The target is a bacteriophage lambda replication protein O N-terminal domain-containing protein from Gammaproteobacteria.

Target sequence: MARNRAKTKGRGGTPPFFQLTHRLLDLPAYIQLPHTAKSLLIDMARQYNGHNNGDICVTLKVMKKRGWTSNGTMWRALQALIAADLVMQTRQGGLNKCSLYAFTWLAINECGGKLDIAPTKGPPIPLHMHPSLNK

Starting binder sequence: SREEERRSRRIYRAFRRGALRLYRRARRRGIDTAEAYARYYAALRALYNRYAPLLPKKWKFKASHLKLEFLMALYEVYEEAQRRQRRRRRR

Predicted complex (target, then binder):
């Protein structure tokens, strides 16, 4: 269901979305991803709200409502995204907390101080500078 | 465990020194093209991959954050060079 966001004065807004630009979709690193990794990227993107890059959780508990049923399959997809330099870890998980992740082509947000790294002013790996663009 | 921490710290410092040398080279030479930036990125990644397998989980995560800091620093070197090129070509 698309979400319409009304401001406090009662006006409706454009439904939230996540932008998948041609520049991203045309990256060799993206094109060469396993299809499960492309699917995982989209399901991770559903958590992004413009202010929480770095606070993306990839656990089966969170992802089962998105159709993920296997930790092994999901973990391999996540590793593919990290190897492709499209996702990076931003918090080391532990017994009572999950690891957290960010998209590398978006600025890393402060995320309420949850992250093990500092926020960034711009993307760690801008799309036009992605290493897969070089032969 | 205490000896493991000292060893891990030494390995981490070696990675940091290598990344700093790479960054200083980039600052001296500038990074004028996307291809040059990609070469510095590849070198930084190769350096990380040399040291990271030798580190326990905690220290590997610390090293990955340091890699990110240096990656951002290299990008700033590239951005500065691009700004200078635009100024020289302006009409």
């Amino acid at each position: 269901m698309a979400r319409n966001r009304a401001k406090t004065k009662g006006r409706g807004g454009t439904p939230p979305f996540f932008q998948l630009t041609h520049r991203l979709l045309d990256l060799p690193a993206y094109i060469q991803l396993p299809h499960t990794a492309k699917s995982l990227l989209i399901d991770m993107a559903r958590q992004y709200n413009g202010h929480n890059n770095g606070d993306i959780c990839v656990t089966l508990k969170v992802m089962k409502k998105r159709g993920w049923t296997s930790n092994g399959t999901m973990w391999r997809a996540l590793q593919a995204l990290i190897a492709a330099d499209l996702v990076m870890q931003t918090r080391q998980g532990g017994l009572n907390k999950c690891s957290l992740y960010a998209f590398t082509w978006l600025a890393i947000n402060e995320c309420g101080g949850k992250l093990d790294i500092a926020p960034t002013k711009g993307p760690p790996i801008p799309l036009h500078m992605h290493p897969s663009l070089n032969k | 465990s205490r000896e493991e921490e000292r060893r891990s710290r030494r390995i981490y410092r070696a990675f940091r020194r290598g990344a700093l040398r790479l960054y200083r080279r980039a600052r001296r030479r500038g990074i004028d093209t996307a291809e040059a930036y990609a070469r510095y990125y590849a070198a930084l990644r190769a350096l990380y991959n040399r040291y990271a397998p030798l580190l326990p989980k905690k220290w590997k995560f610390k090293a990955s954050h340091l890699k990110l800091e240096f990656l951002m620093a290299l990008y700033e070197v590239y951005e500065e060079a691009q700004r200078r090129q635009r100024r020289r070509r302006r009409r």

All structures and binding changes described here are computational predictions, not experimental observations.

## Round 1: Glu79→Leu

Swapping Glu79→Leu in the binder's third helix is predicted to be tolerated, with essentially no change in binding. Neither side chain keeps a lasting contact with the target, so the leucine has little to gain from being hydrophobic. Elsewhere, binder Ala34 settles against target Met129, without apparent benefit. The starting design remains the template, the best design so far, on which the next swap is made.

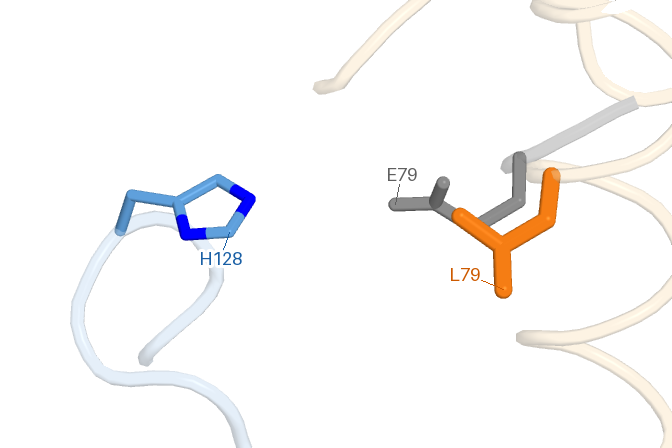
Glu79→Leu near target His128, with the old side chain in gray, the new one in orange and target residues in blue. Throughout, dashed lines are the polar contacts of just the one model drawn; a bond that most other predictions lack is treated as absent in the text.

## Round 2: Tyr37→Phe

With Tyr37→Phe, in the binder's second helix, computed binding stays about level. The swap removes only the hydroxyl, and both rings rest against target Met129, whose sulfur-containing side chain is a good partner for aromatics. The ring appears to be enough in this setting. The template keeps Tyr37.

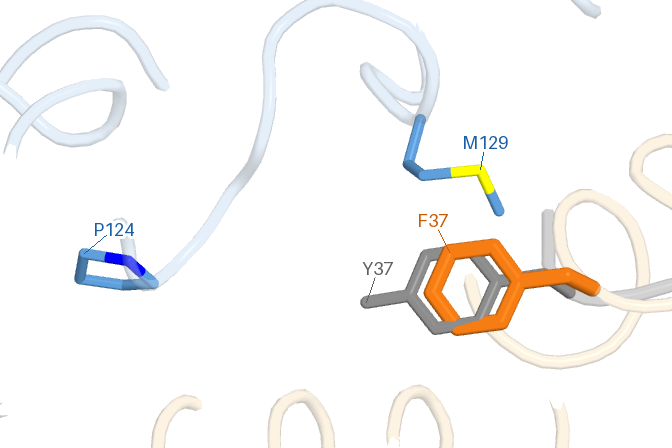
Tyr37→Phe beside target Pro124 and Met129.

## Round 3: Tyr37→Glu

Tyr37→Glu is predicted to be severely damaging. The tyrosine lay against target Met129, whereas the glutamate variant cannot be placed reliably on the target. A small, charged carboxylate is probably a poor replacement for a broad ring against a nonpolar neighbor. The swap is discarded.

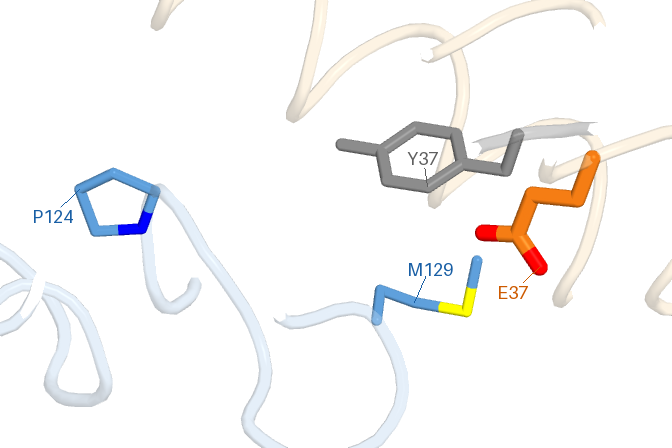
Tyr37→Glu with target Pro124 and Met129.

## Round 4: Arg90→Gly

Arg90→Gly is predicted to leave the stability of the complex about the same. The position lies in the loop at the binder's C-terminal end and has no persistent contact with the target before or after, which likely explains why a whole charged side chain can go. The template is unchanged.

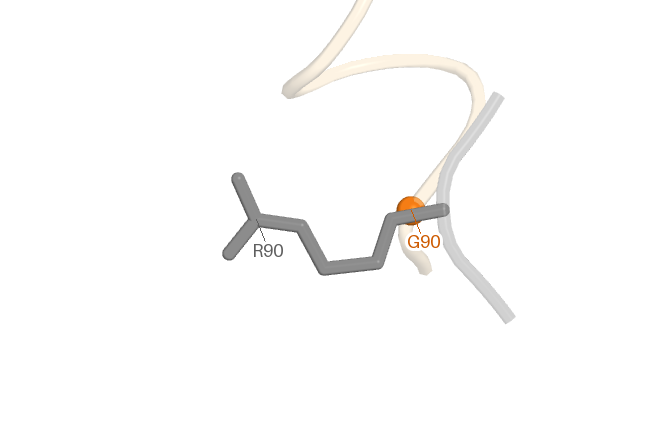
Arg90→Gly, with the old binder overlaid on the new pose and no target residue near enough to draw.

## Round 5: Leu68→Met

The binder carrying Leu68→Met, in the third helix, is predicted to bind much better. Leucine contacts Met88 on a target strand and Pro124 in a target loop. Methionine keeps both and also reaches target Ile125. Its longer, unbranched side chain plausibly fits this hydrophobic patch more fully than the forked leucine can. The Met68 design becomes the template.

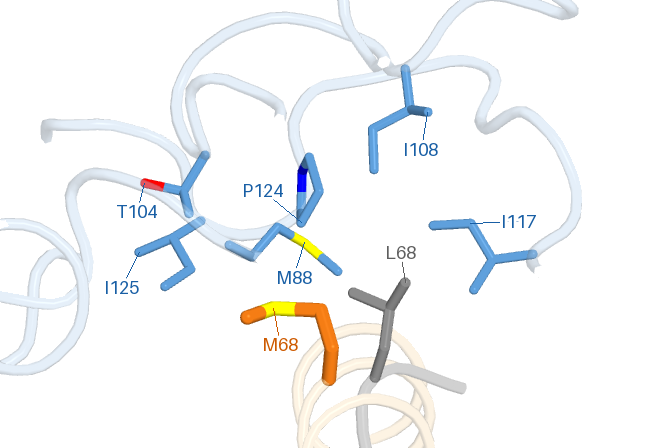
Leu68→Met among target Met88, Thr104, Ile108, Ile117, Pro124 and Ile125.

## Round 6: Tyr41→Lys

Computed binding drops sharply with Tyr41→Lys. From the second helix, the tyrosine hydrogen-bonds to target Asp85 while nestling against target Ile125 and Pro131. With lysine, the binding arrangement becomes uncertain. Lysine could in principle pair with the aspartate, but a flexible charged chain presumably cannot replace a flat ring that serves polar and nonpolar neighbors at once. Tyr41 stays.

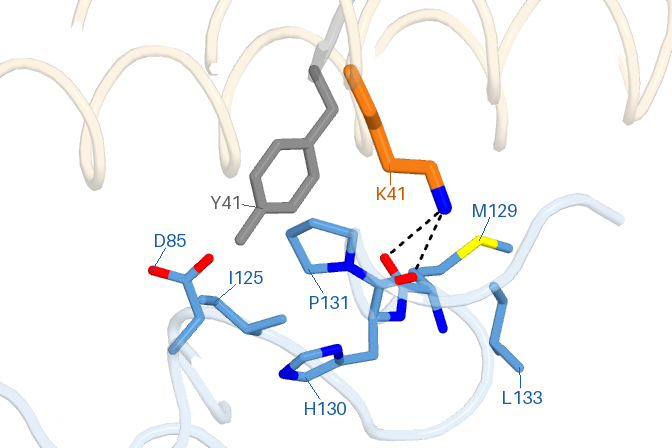
Tyr41→Lys surrounded by target Asp85, Ile125, Met129, His130, Pro131 and Leu133.

## Round 7: Ala34→Lys

Ala34→Lys, in the second helix, is predicted to be advantageous. The alanine only grazes target Met129 and Asn134, while the lysine makes firm contact with Met129. No salt bridge appears, so the benefit may come from the hydrocarbon stem of lysine, which can lie along a nonpolar neighbor and leave its charged tip in water. Lys34 joins Met68 in the template.

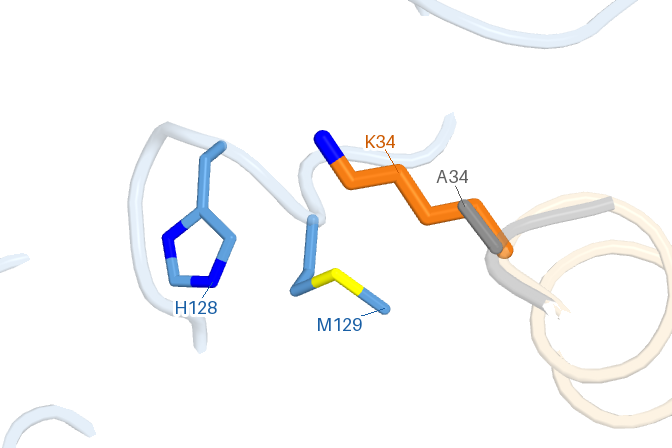
Ala34→Lys next to target His128 and Met129.

## Round 8: Tyr37→Phe

Made on the current template, Tyr37→Phe is expected to give a weaker binder. Both rings still touch target Met129, so the contacts do not explain the loss. The same swap was neutral in round 2, before Lys34 and Met68 were added, a reminder that a result on one background may not transfer to another. Tyr37 is retained.

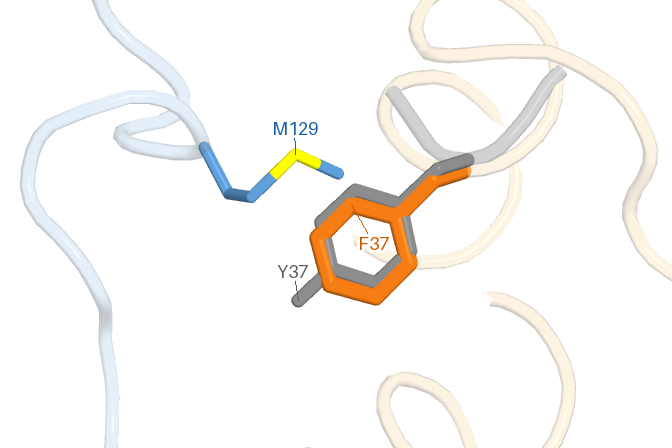
Tyr37→Phe against target Met129.

## Round 9: Met68→Tyr

Met68→Tyr is predicted to stabilize the complex. In this template the methionine contacts target Met88 and Pro124. The tyrosine lies against target Met88, Thr104 and Ile125 and adds a hydrogen bond to target Asp85. Its contact with Pro124 is absent, and binder Lys57 loses touch with target Gln92. A ring that covers the nonpolar patch while presenting a hydroxyl to the acid at its edge seems to outweigh those losses. Tyr68 enters the template.

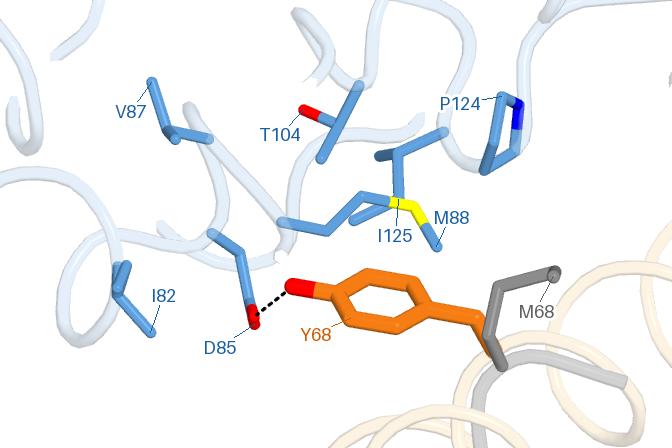
Met68→Tyr amid target Ile82, Asp85, Val87, Met88, Thr104, Pro124 and Ile125.

## Round 10: Tyr37→Gln + Phe61→His + Tyr68→Met

Together, Tyr37→Gln + Phe61→His + Tyr68→Met are predicted to destabilize the complex greatly. No dependable binding geometry emerges. In the template, Tyr37 covers target Met129, and Tyr68 links the patch around target Met88 to Asp85. Phe61, in the third helix, lies across the target's Gln89 to Gln92 stretch and Asp116.

Reducing nonpolar surface at several sites may be too much, but the blame cannot be divided. Round 9 suggests that returning to Met68 costs something, though earlier templates accommodated it well. None of these swaps is kept.

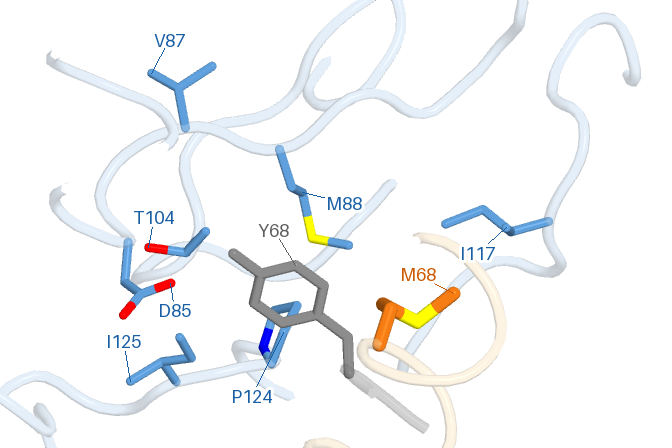
The Tyr68→Met swap with target Asp85, Val87, Met88, Thr104, Ile117, Pro124 and Ile125.

## Round 11: Arg45→Lys

Arg45→Lys, in the second helix, is predicted to be tolerated, binding about as well as the template. Either residue forms a salt bridge with target Asp85 and a hydrogen bond to the backbone of target Ala83. The arginine also sits near the positive charge of target Lys135, and the lysine avoids this, but with no evident gain. Arg45 stays for this round.

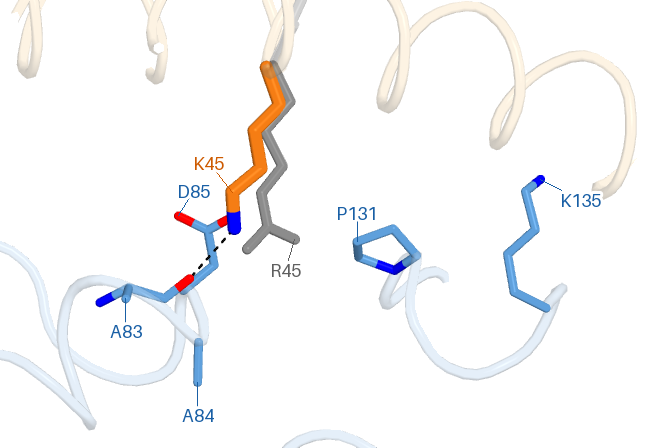
Arg45→Lys near target Ala83, Ala84, Asp85, Pro131 and Lys135.

## Round 12: Arg45→Lys + His65→Arg + Lys67→Arg

Computed binding goes up with Arg45→Lys + His65→Arg + Lys67→Arg. Lys45 behaves as in round 11. In the third helix, His65 touches target Ile117 in the template, and Arg65 keeps that contact while hydrogen-bonding to the backbone of target Asp116, as the histidine did in the starting design. Arg67 preserves the salt bridge that Lys67 made with target Asp85. Binder Tyr68 also picks up target Pro124.

Because Arg45→Lys alone was neutral, the arginines are plausible contributors, with their long reach and versatile hydrogen bonding, but neither is tested separately. All three swaps pass into the template.

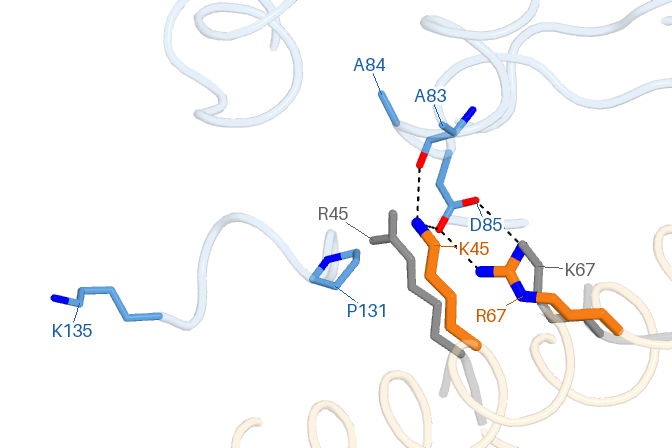
The Arg45→Lys and Lys67→Arg swaps with target Ala83, Ala84, Asp85, Pro131 and Lys135.

## Round 13: Tyr37→Phe + Lys45→Met + Phe61→Tyr

The variant with Tyr37→Phe + Lys45→Met + Phe61→Tyr is predicted to bind worse. Phe37 still meets target Met129, but uncharged Met45 gives up the links to target Asp85 and Ala83. Tyr61 keeps most of the phenylalanine's contacts and adds hydrogen bonds to target Asp116 and the backbone of Thr90 and Arg91. Meanwhile, binder Arg65 gains nonpolar contact with target Asp116, and binder Tyr68 leaves target Pro124.

The lost salt bridge is a reasonable suspect, as is Phe37 after round 8. Whether Tyr61 would help alone remains open. The template does not change.

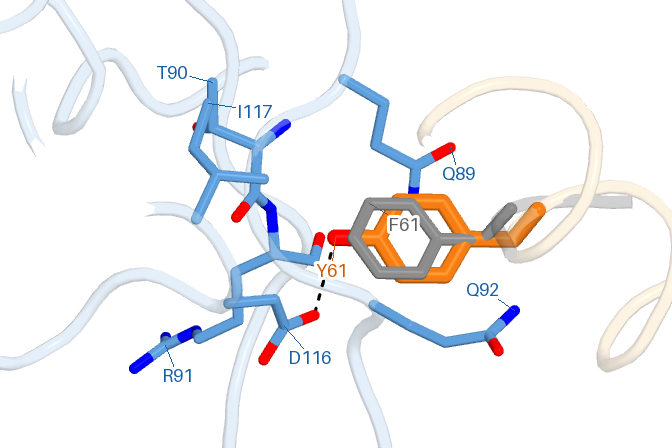
The Phe61→Tyr swap beside target Gln89, Thr90, Arg91, Gln92, Asp116 and Ile117.

## Round 14: Tyr68→Gly

Tyr68→Gly is expected to make a far weaker binder. The tyrosine bonds to target Asp85 and covers target Met88, Thr104, Pro124 and Ile125. Without it, the binder's position on the target is poorly defined. Glycine would leave this patch unfilled and may also loosen the helix. The template keeps Tyr68.

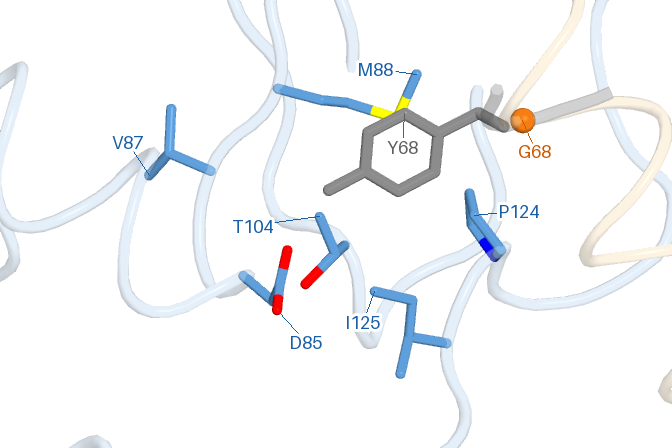
Tyr68→Gly with target Asp85, Val87, Met88, Thr104, Pro124 and Ile125.

## Round 15: Lys34→Arg + Tyr41→His + Tyr75→Leu

The combination Lys34→Arg + Tyr41→His + Tyr75→Leu is predicted to be tolerated, with little net change. Arg34 still leans on target Met129. His41 reproduces the tyrosine's hydrogen bond to target Asp85 and its contacts with Ile125 and Pro131. In the third helix, Leu75 takes over against target Pro126 and Met129.

Each replacement appears to preserve the useful feature: a long stem, a hydrogen-bonding ring or a hydrophobic surface. Individual gains and losses could still be canceling out. The swaps are not adopted.

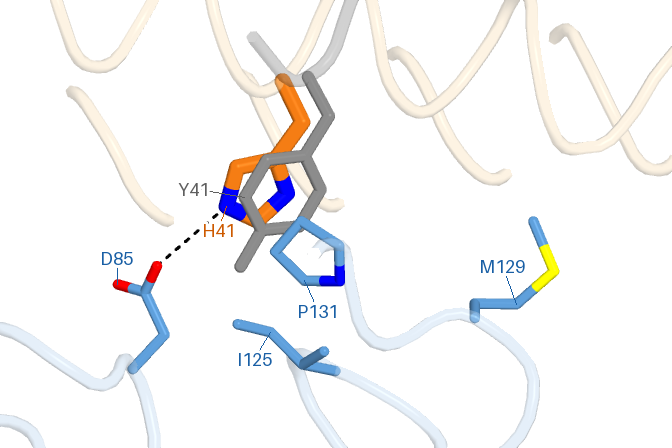
The Tyr41→His swap among target Asp85, Ile125, Met129 and Pro131.

## Round 16: Tyr37→Leu + Arg65→Thr + Tyr68→Phe

Tyr37→Leu + Arg65→Thr + Tyr68→Phe is predicted to be highly damaging. Leu37 no longer holds target Met129. The short Thr65 loses the backbone bond to target Asp116 and only brushes Ile117. Phe68, lacking a hydroxyl, cannot bond to target Asp85 and retains only the Met88 contact. Binder Tyr41 also loses target Asp85 and Ile125, suggesting that the disruption spreads beyond the edited sites. No single swap can be held responsible, and all are discarded.

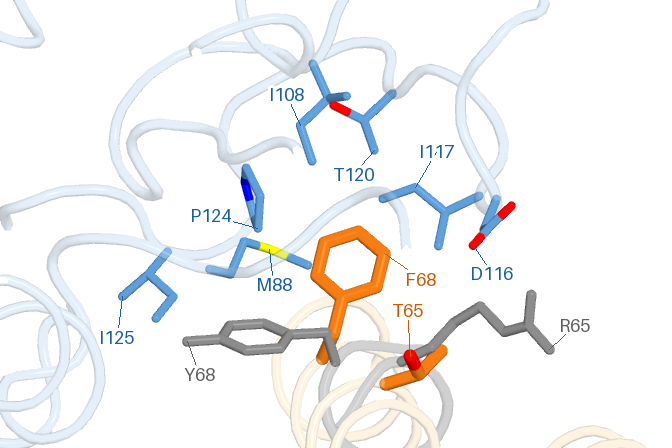
The Tyr68→Phe and Arg65→Thr swaps with target Met88, Ile108, Asp116, Ile117, Thr120, Pro124 and Ile125.

## What the predictions favor

The best design is the template from round 12, carrying Ala34→Lys + Arg45→Lys + His65→Arg + Lys67→Arg + Leu68→Tyr. It is predicted to bind much better than the starting design, and its modelled interface is well defined.

Final binder sequence: SREEERRSRRIYRAFRRGALRLYRRARRRGIDTKEAYARYYAALKALYNRYAPLLPKKWKFKASRLRYEFLMALYEVYEEAQRRQRRRRRR

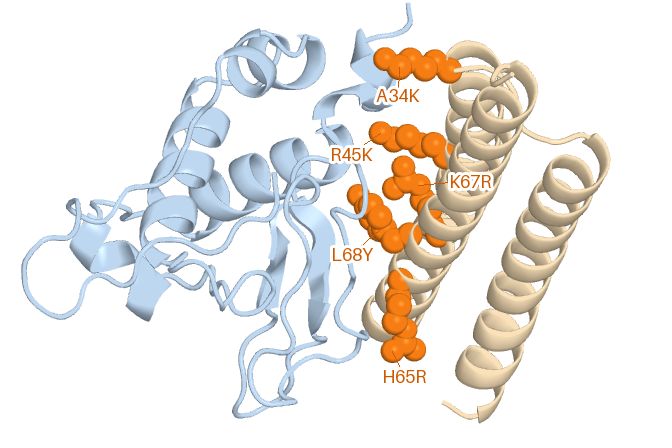
The final complex, with the target in pale blue, the binder in pale orange and side chains that differ from the start as orange spheres.

The predictions favor a large side chain at binder position 68, covering the target's Met88, Pro124 and Ile125 patch. Methionine does better than leucine, and tyrosine, which also reaches target Asp85, does better still. That aspartate is the polar hub of the site, also engaging a hydrogen-bonding ring at binder position 41 and positive charges at 45 and 67.

Around target Met129, the preference is for tyrosine at binder position 37 and a long side chain at 34, with hydrophobic support from binder Tyr75 and Tyr78. Binder Phe61 covers the target's Gln89 to Gln92 stretch, and Arg65 reaches the target's Asp116 backbone and Ile117, although their individual worth is unresolved. Binder Leu71 and Met72 line the target loop around Pro124 and Ile125 but are never varied.

The swaps to avoid are glutamate at binder position 37, lysine at 41 and glycine at 68, along with combinations that shrink several contact residues or remove links to target Asp85. Changes at binder positions that do not engage the target, such as 79 and 90, are predicted to offer little.